Side-chain choices for a minibinder against an archaeal ATPase

The target is an archaeal ATPase, possibly just one domain of it: MFRIKKRDGTLEEFIPEKIVVSCVKSGADLETAREISNEIKRTLKEKTDAEKLREKVLELLEEKNPQWKENWLLYDRAVKRRL

The starting design is a 94-residue minibinder: QEYASVAKRFANNWSPEIYRQLGEALKDLLKSIGAEKDPEKRAEILKDEFDLPPKLSRRAARNAFRRIRENGGVITDEVATAIMRDIVRLIKEQ

Predicted structure:
């Protein structure tokens, strides 16, 4: 299982199912959310910065529907970047 | 009041279809973290995804895994739906 690097330098286990939940919360349908999660999983490198992972997810969401990215950013301000 | 307002507002605006799909996504997440023996780590994952205060995230995790145990360790669509309803109730209460 890959790990991601948080801002404080600590490592956290990558859990692709968290991405799926977050995308559906933003309005994406389950099939699209799983596609995004699988793309991240396919391209993820060990110790990828959590912020880079987040940026990639937002990029994929925006390509599908800009509103989904906007929804995520609104949630993220409340949640303070939980990835 | 600031800590709860955005999460509560989103939960209140989710369509029935979004709730069903969140239930399915949550089912996969709970299966993934089900091997985790540390209750605090289970709670932290749910806290991260649903923006719950630590007390409520621990309660959500306890309730979720109690429901799974009561169902023989099997996470059916019905169990996942019940867990999602529990979480949504907690989001709306904060």

The site on the target is mostly helical. One stretch offers nonpolar Val21, Val24 and Leu30 among charged Glu17, Lys18, Lys25 and Arg34. Another presents Leu74, Tyr75, Ala78 and Val79, followed by Arg81 and Arg82. The binder's second and third helices lie against the first stretch, while its first helix and the loop after its third meet the other.

The structures and binding outcomes here are all predictions, with no measurements behind them. Each candidate applies script-chosen binder substitutions to the current lead, meaning the best design so far.

The first candidate is Asp28→Asn + Lys47→Gln + Phe50→Ile. Asp28 forms a salt bridge with target Arg34, Lys47 sits near like-charged target Arg82, and Phe50 grazes target Val21 and Lys25. It is predicted to bind far worse than the start, with no reliable pose. Neutralizing the partner of Arg34 is a plausible cause, though that change is not tested alone.

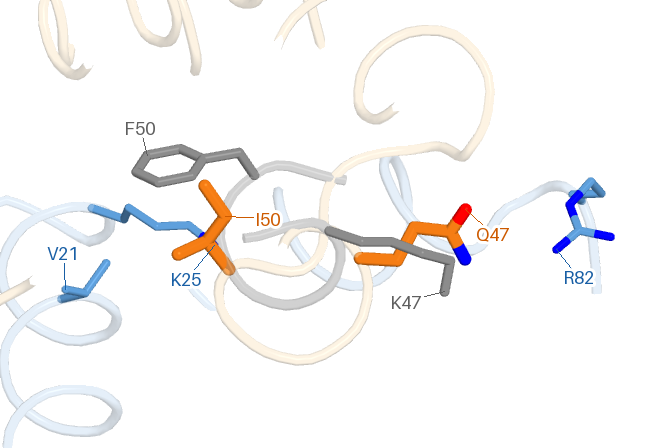
Phe50→Ile and Lys47→Gln near target Val21, Lys25 and Arg82, with old side chains gray, new ones orange and target residues blue. These views use one predicted model apiece and draw its polar contacts as dashes; a bond that most other predictions lack is treated as absent in the text.

Next comes Leu22→Met + Ala25→Trp + Glu49→His. In the second helix, Leu22 rests on target Val24 and Lys25, and Ala25 on target Val20 and Val21. Glu49 touches target Lys18 and Val21 and hydrogen-bonds to Ser22 and, through its backbone, Lys25. The predicted loss is large, and no convincing complex forms. Tryptophan may simply not fit where a methyl group meets the valines.

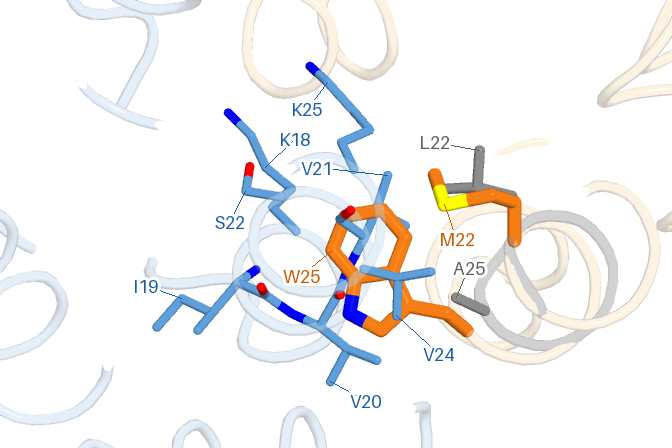
Ala25→Trp and Leu22→Met, laid onto the earlier pose, beside target Val20, Val21, Val24 and Lys25.

In Ile18→Tyr + Glu24→Leu, the isoleucine only brushes target Val24, while the glutamate lies against target Leu30. Predicted binding is about level, so the start remains the lead. Binder Tyr18 packs against target Lys25 and hydrogen-bonds to its backbone, Leu24 keeps the Leu30 contact, and binder Tyr3 reaches target Val79. The added contacts bring no evident benefit.

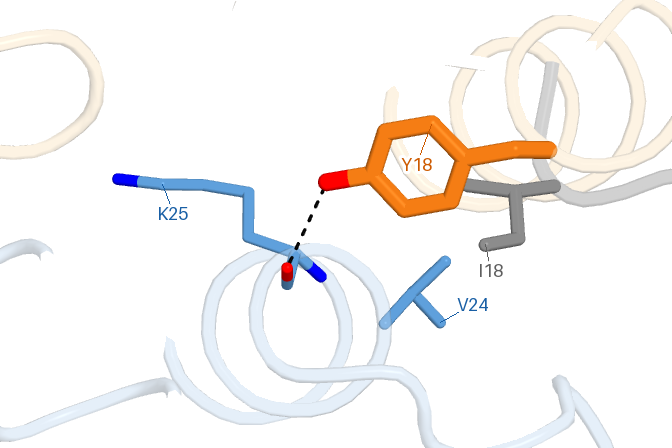
Ile18→Tyr with target Val24 and Lys25.

Leu22→Met + Ala25→Trp + Asp48→Trp revisits the pair facing the target's valines and replaces an aspartate that bridges to target Lys18 near Glu12. It underperforms badly in silico, without a dependable pose. The pair shared with the second candidate is the natural suspect, although losing the salt bridge could also hurt.

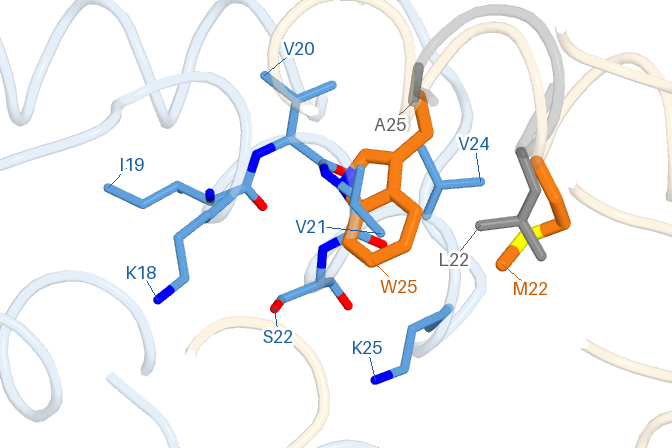
Ala25→Trp and Leu22→Met, overlaid on the earlier pose, along target Lys18 through Lys25.

Gln21→Asn + Lys47→Arg + Glu49→Ser alters three polar positions. Gln21 touches target Asp29 and Leu30 and hydrogen-bonds to the latter's backbone, Lys47 is near target Arg82, and Glu49 spans target Lys18, Val21, Ser22 and Lys25. This candidate is predicted to bind better and becomes the current lead. Asn21 meets target Val24 and Leu30, Arg47 has no lasting contact, and Ser49 keeps only the backbone bond to target Lys25, which gains a salt bridge from binder Asp51. That bridge, or less repulsion from Arg82, may account for the gain.

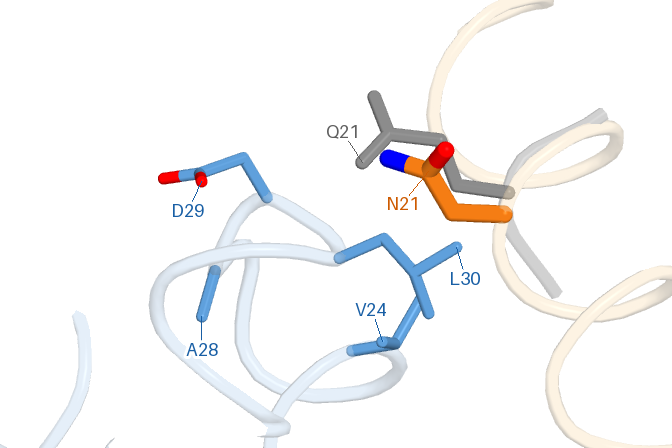
Gln21→Asn among target Val24, Ala28, Asp29 and Leu30.

Tyr3→Arg + Asp51→Glu changes two loop residues. Tyr3 lies on target Ala78, Arg81 and Arg82. Asp51 pairs with target Lys25, touches Tyr75 and Val79, and makes a backbone hydrogen bond to Arg82. The prediction hardly moves, and the lead stays. Arg3 touches target Ala78 and Val79 but approaches positive Arg81, while Glu51 keeps the bridge and packing without the backbone bond. Either acid seems able to serve Lys25.

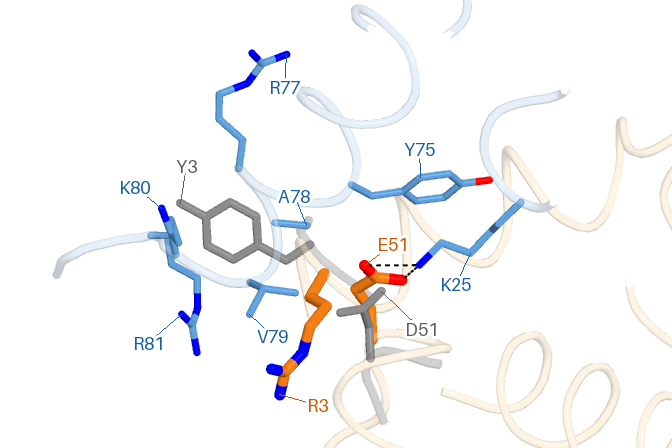
Asp51→Glu and Tyr3→Arg with target Lys25, Tyr75, Ala78, Val79 and Arg81.

With Ser32→Asp + Asp48→Val, the outgoing serine hydrogen-bonds to target Glu17 and the outgoing aspartate pairs with target Lys18. Binding is predicted to be much weaker, and the binder cannot be placed with confidence. Both changes look electrostatically costly, since one sets an acid beside Glu17 and the other takes one from Lys18.

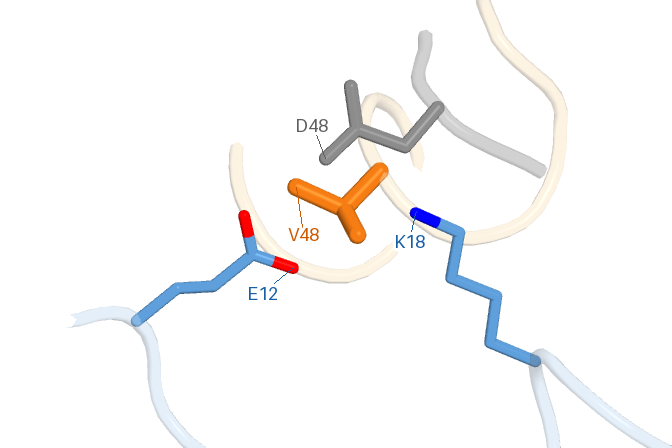
Asp48→Val near target Glu12 and Lys18.

Ala25→Met + Asp28→Asn acts on the second helix, where the alanine contacts target Val21 and the aspartate bridges to target Arg34. A large predicted loss follows, with no trustworthy pose. Crowding, the missing charge or both could be responsible.

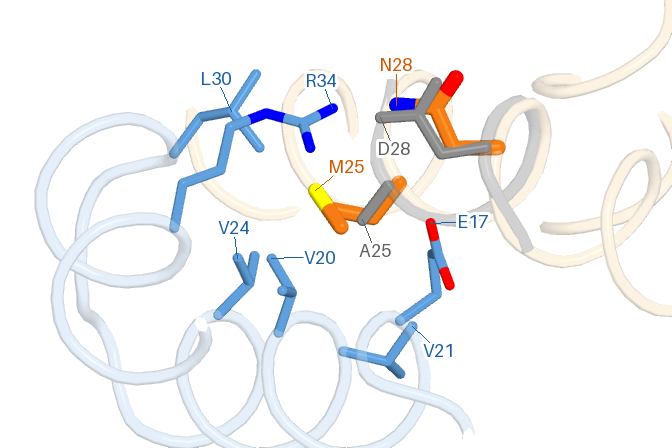
Ala25→Met and Asp28→Asn facing target Val20, Val21 and Arg34.

In the first helix, Ala7→Tyr + Phe10→Ile replaces two residues that touch target Tyr75, with Phe10 also on Leu74. This one roughly ties the lead in silico and is not kept. Tyr7 reaches target Lys25 and Tyr75, Ile10 retains both partners, and binder Asp51 leaves Tyr75. Position 10 apparently can manage without a ring, at least beside Tyr7.

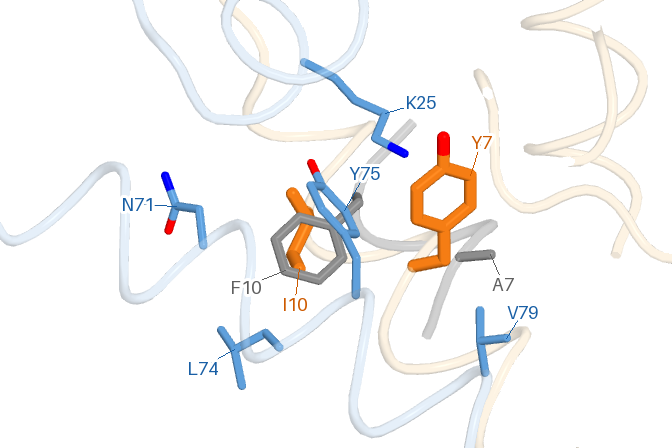
Phe10→Ile and Ala7→Tyr with target Lys25, Leu74 and Tyr75.

Phe10→Gln + Asp28→Pro involves the same packing on target Leu74 and Tyr75, plus the bridge to target Arg34. It is predicted to bind far more weakly, and its placement is uncertain. Proline removes the charge and probably disturbs the helix, while polar glutamine is likely a poor match for a greasy patch.

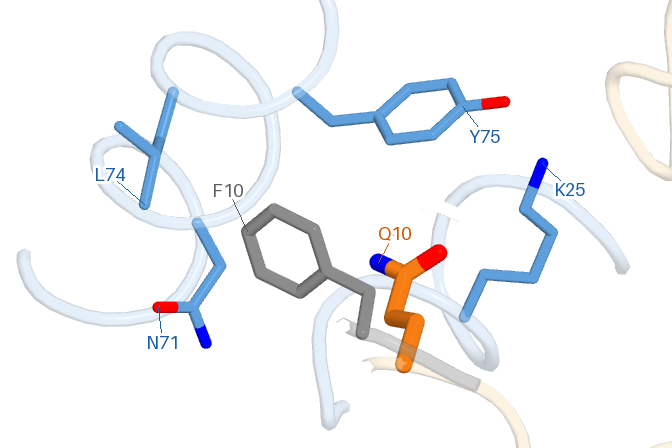
Phe10→Gln beside target Asn71, Leu74 and Tyr75.

For Ala7→Leu + Phe50→Tyr, the existing partners are target Tyr75 and Val21, respectively. The candidate underperforms the lead in silico. Tyr50 stays on Val21, but Leu7 finds no stable partner and binder Asp51 also loses Tyr75. Thinner coverage of that target ring may be the cost.

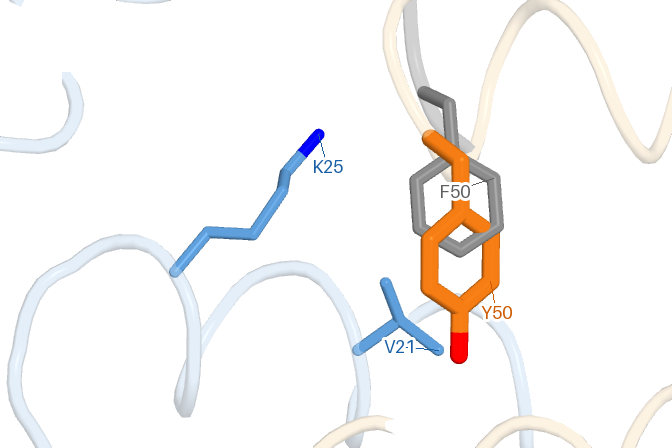
Phe50→Tyr near target Val21 and Lys25.

Ile18→Met + Asn21→Tyr + Asp28→Asn runs along the second helix. Ile18 skims target Val24 and Gly27, Asn21 sits on target Val24 and Leu30, and Asp28 pairs with target Arg34. Predicted binding drops sharply, leaving no credible pose. Every candidate lacking Asp28 has fared this way, which implicates its bridge, though other substitutions always come along.

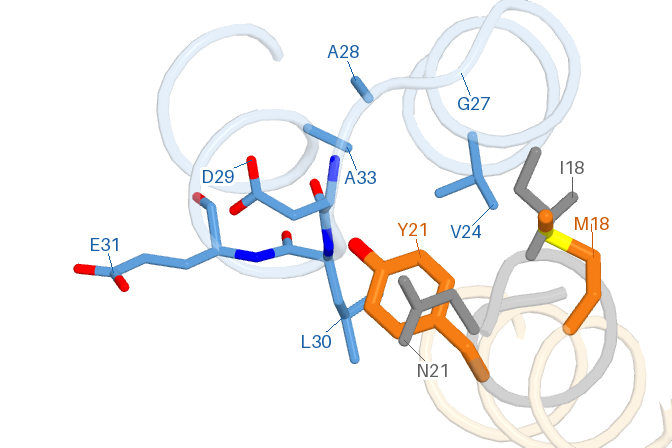
Asn21→Tyr and Ile18→Met, placed on the earlier pose, near target Val24, Gly27 and Leu30.

Ser32→Trp + Asp51→Phe puts aromatics in place of the hydrogen-bond partner of target Glu17 and the salt-bridge partner of target Lys25. The result is a predicted loss. Trp32 still bonds to Glu17 and spreads over target Glu13, Ile15 and Pro16, while Phe51 lies against target Lys25, Tyr75 and Val79. The extra packing presumably fails to repay the lost bridge and lost contacts with target Arg82.

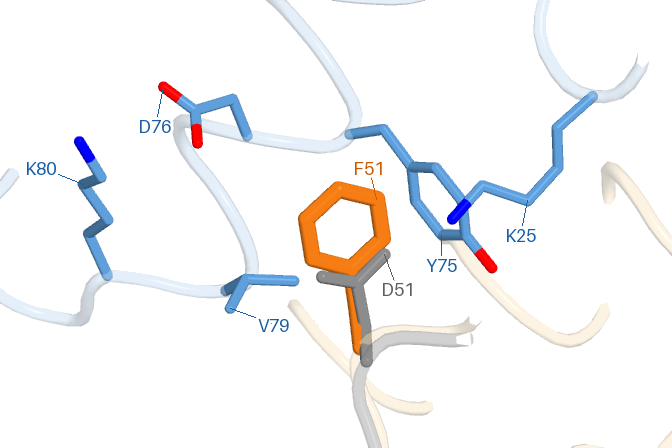
Asp51→Phe with target Lys25, Tyr75 and Val79.

In Tyr3→Glu + Leu22→Val + Phe50→Trp, Tyr3 starts on target Ala78, Arg81 and Arg82, Leu22 on target Val24 and Lys25, and Phe50 on target Val21. The combination is predicted to bind worse. Glu3 scarcely reaches Arg82, Val22 keeps its partners, and Trp50 makes a backbone bond to Lys25 as binder Ser49 loses its own. Packing on target Leu74 and Lys18 also thins, so the damage may be spread out.

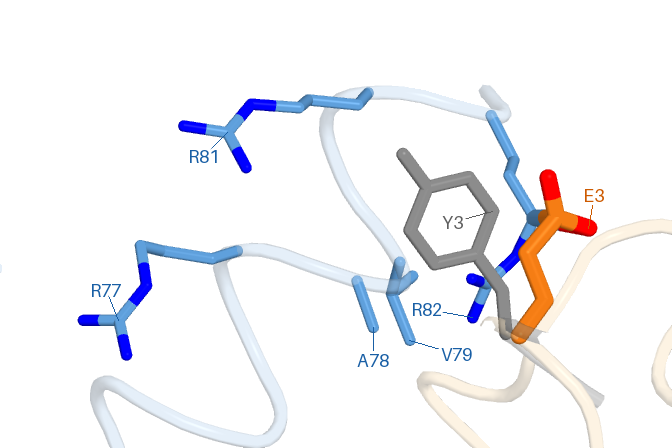
Tyr3→Glu beside target Ala78, Arg81 and Arg82.

Ser32→His + Ile45→Asp + Ser49→Asp replaces, in order, residues bonding to target Glu17, covering target Ile15 and Lys18, and making a backbone bond to target Lys25. Weaker binding is predicted. His32 hydrogen-bonds to target Glu13 instead, Asp49 adds contact with target Val21, and Asp45 hardly meets Lys18. An opposite charge at 45 may be no substitute for isoleucine's nonpolar packing.

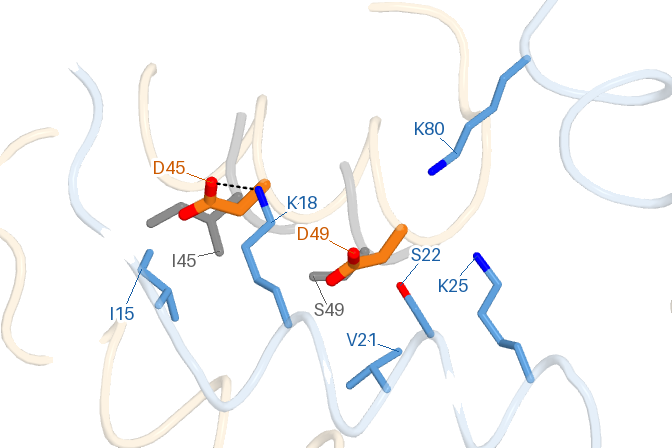
Ser49→Asp and Ile45→Asp near target Ile15, Lys18, Val21 and Lys25.

Ala25→Leu + Asp51→Glu lengthens the side chains facing target Val21 and Lys25, respectively. It falls far behind the lead in silico, with no settled pose. Glu51 is tolerated alongside Arg3, so suspicion rests on Leu25, consistent with the tryptophan and methionine candidates at that position.

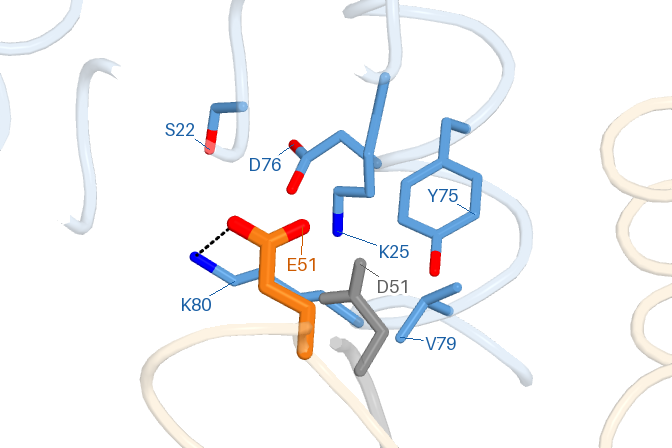
Asp51→Glu among target Lys25, Tyr75 and Val79.

Asn21→Gln + Arg42→Tyr + Phe50→Trp follows. Asn21 contacts target Val24 and Leu30, Arg42 in the third helix has no regular target partner, and Phe50 touches target Val21. Predicted to bind more tightly, this becomes the current lead. Gln21 recovers target Asp29 and the bond to Leu30's backbone, Trp50 sits on Val21, and Tyr42 stays off the interface. Binder Glu24 gains a bridge to target Arg34, while binder Ser49 meets target Lys18 and moves its backbone bond from Lys25 to Ser22. The polar additions may help, but no substitution can take sole credit.

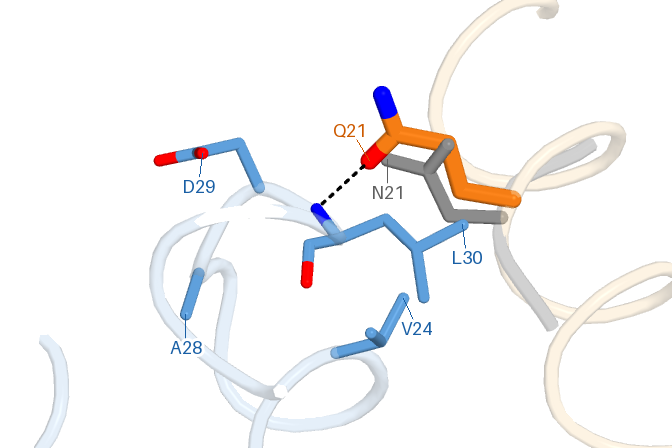
Asn21→Gln with target Val24, Ala28, Asp29 and Leu30.

In Val6→Phe + Gln21→Phe + Leu29→Glu, Val6 touches target Ala78, Gln21 bonds to target Leu30, and Leu29 lies across target Glu17, Lys18 and Val21. The predicted loss is large, and the binder shifts position. Phe6 lands on target Leu74, Tyr75 and Val79, and Phe21 on target Glu17, Val20, Val21 and Leu30. Glu29 holds no contact, and binder Ala7 and Phe10 lose packing. Putting an acid on Val21, next to Glu17, plausibly contributes.

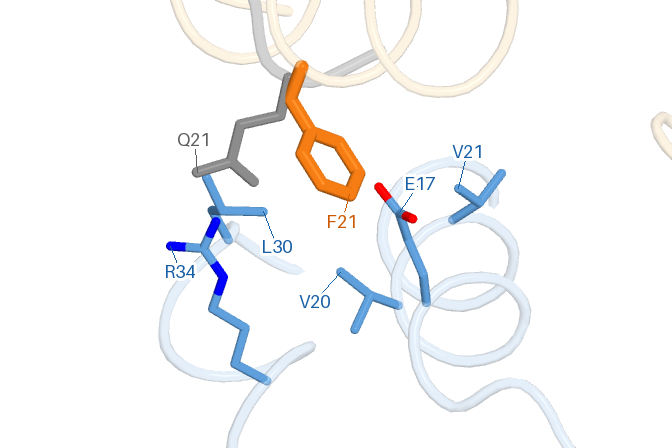
Gln21→Phe, with the old binder laid onto the new pose, near target Glu17, Val20, Val21 and Leu30.

Ser49→Glu + Met84→Leu changes a serine that touches target Lys18 and Val21 and bonds through its backbone to Ser22, plus a fifth-helix methionine with no persistent target contact. It outperforms the lead in silico and is kept. Glu49 forms a salt bridge with Lys18 and a backbone bond to target Lys25. Binder Ile33, Trp50 and Asp51 add contacts with target Ile15, Lys25 and Arg82, respectively. The bridge is an attractive explanation, but the reverse substitution is part of an earlier gain, so context probably matters, and Leu84, still off the interface, might act indirectly.

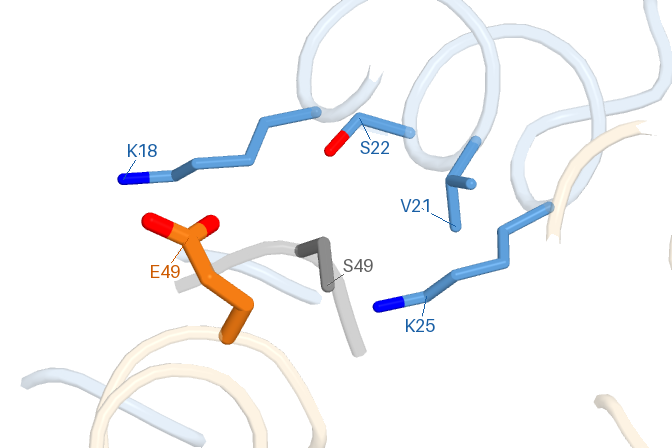
Ser49→Glu beside target Lys18, Val21, Ser22 and Lys25.

That candidate is the best overall: QEYASVAKRFANNWSPEIYRQLGEALKDLLKSIGAEKDPEKYAEILRDEWDLPPKLSRRAARNAFRRIRENGGVITDEVATAILRDIVRLIKEQ

It is predicted to bind far better than the start, with a confidently modelled interface. Positions 21 and 49 are back to their original residues, leaving a net change of Arg42→Tyr + Lys47→Arg + Phe50→Trp + Met84→Leu.

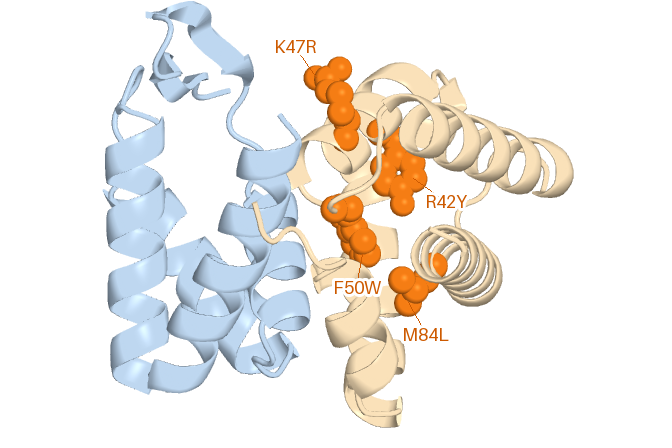
The final complex, with the target pale blue, the binder pale orange and side chains that differ from the start as orange spheres.

Against this target, the predictions favor a close-fitting nonpolar center. Binder Leu22, a small Ala25 and Leu29 cover target Val21 and Val24, with Trp50 alongside. Nonpolar residues at binder positions 6, 7 and 10 cover target Leu74, Tyr75 and Ala78, and Ile45 lies on target Lys18.

Around that center they favor acids facing the target's bases: binder Asp28 and Glu24 for Arg34, Glu49 for Lys18 in the final setting, and an acid at 51 for Lys25 or Arg82. Binder Trp14, Gln21 and Ser32 supply hydrogen bonds to target Lys25, Leu30 and Glu17, respectively.

The most consistent things to avoid are enlarging binder Ala25 and removing Asp28. Acids at binder positions 29, 32 and 45, a polar residue at 10 and nonpolar replacements at 48 or 51 also accompany predicted losses. Because every candidate combines substitutions, each of these preferences is an inference.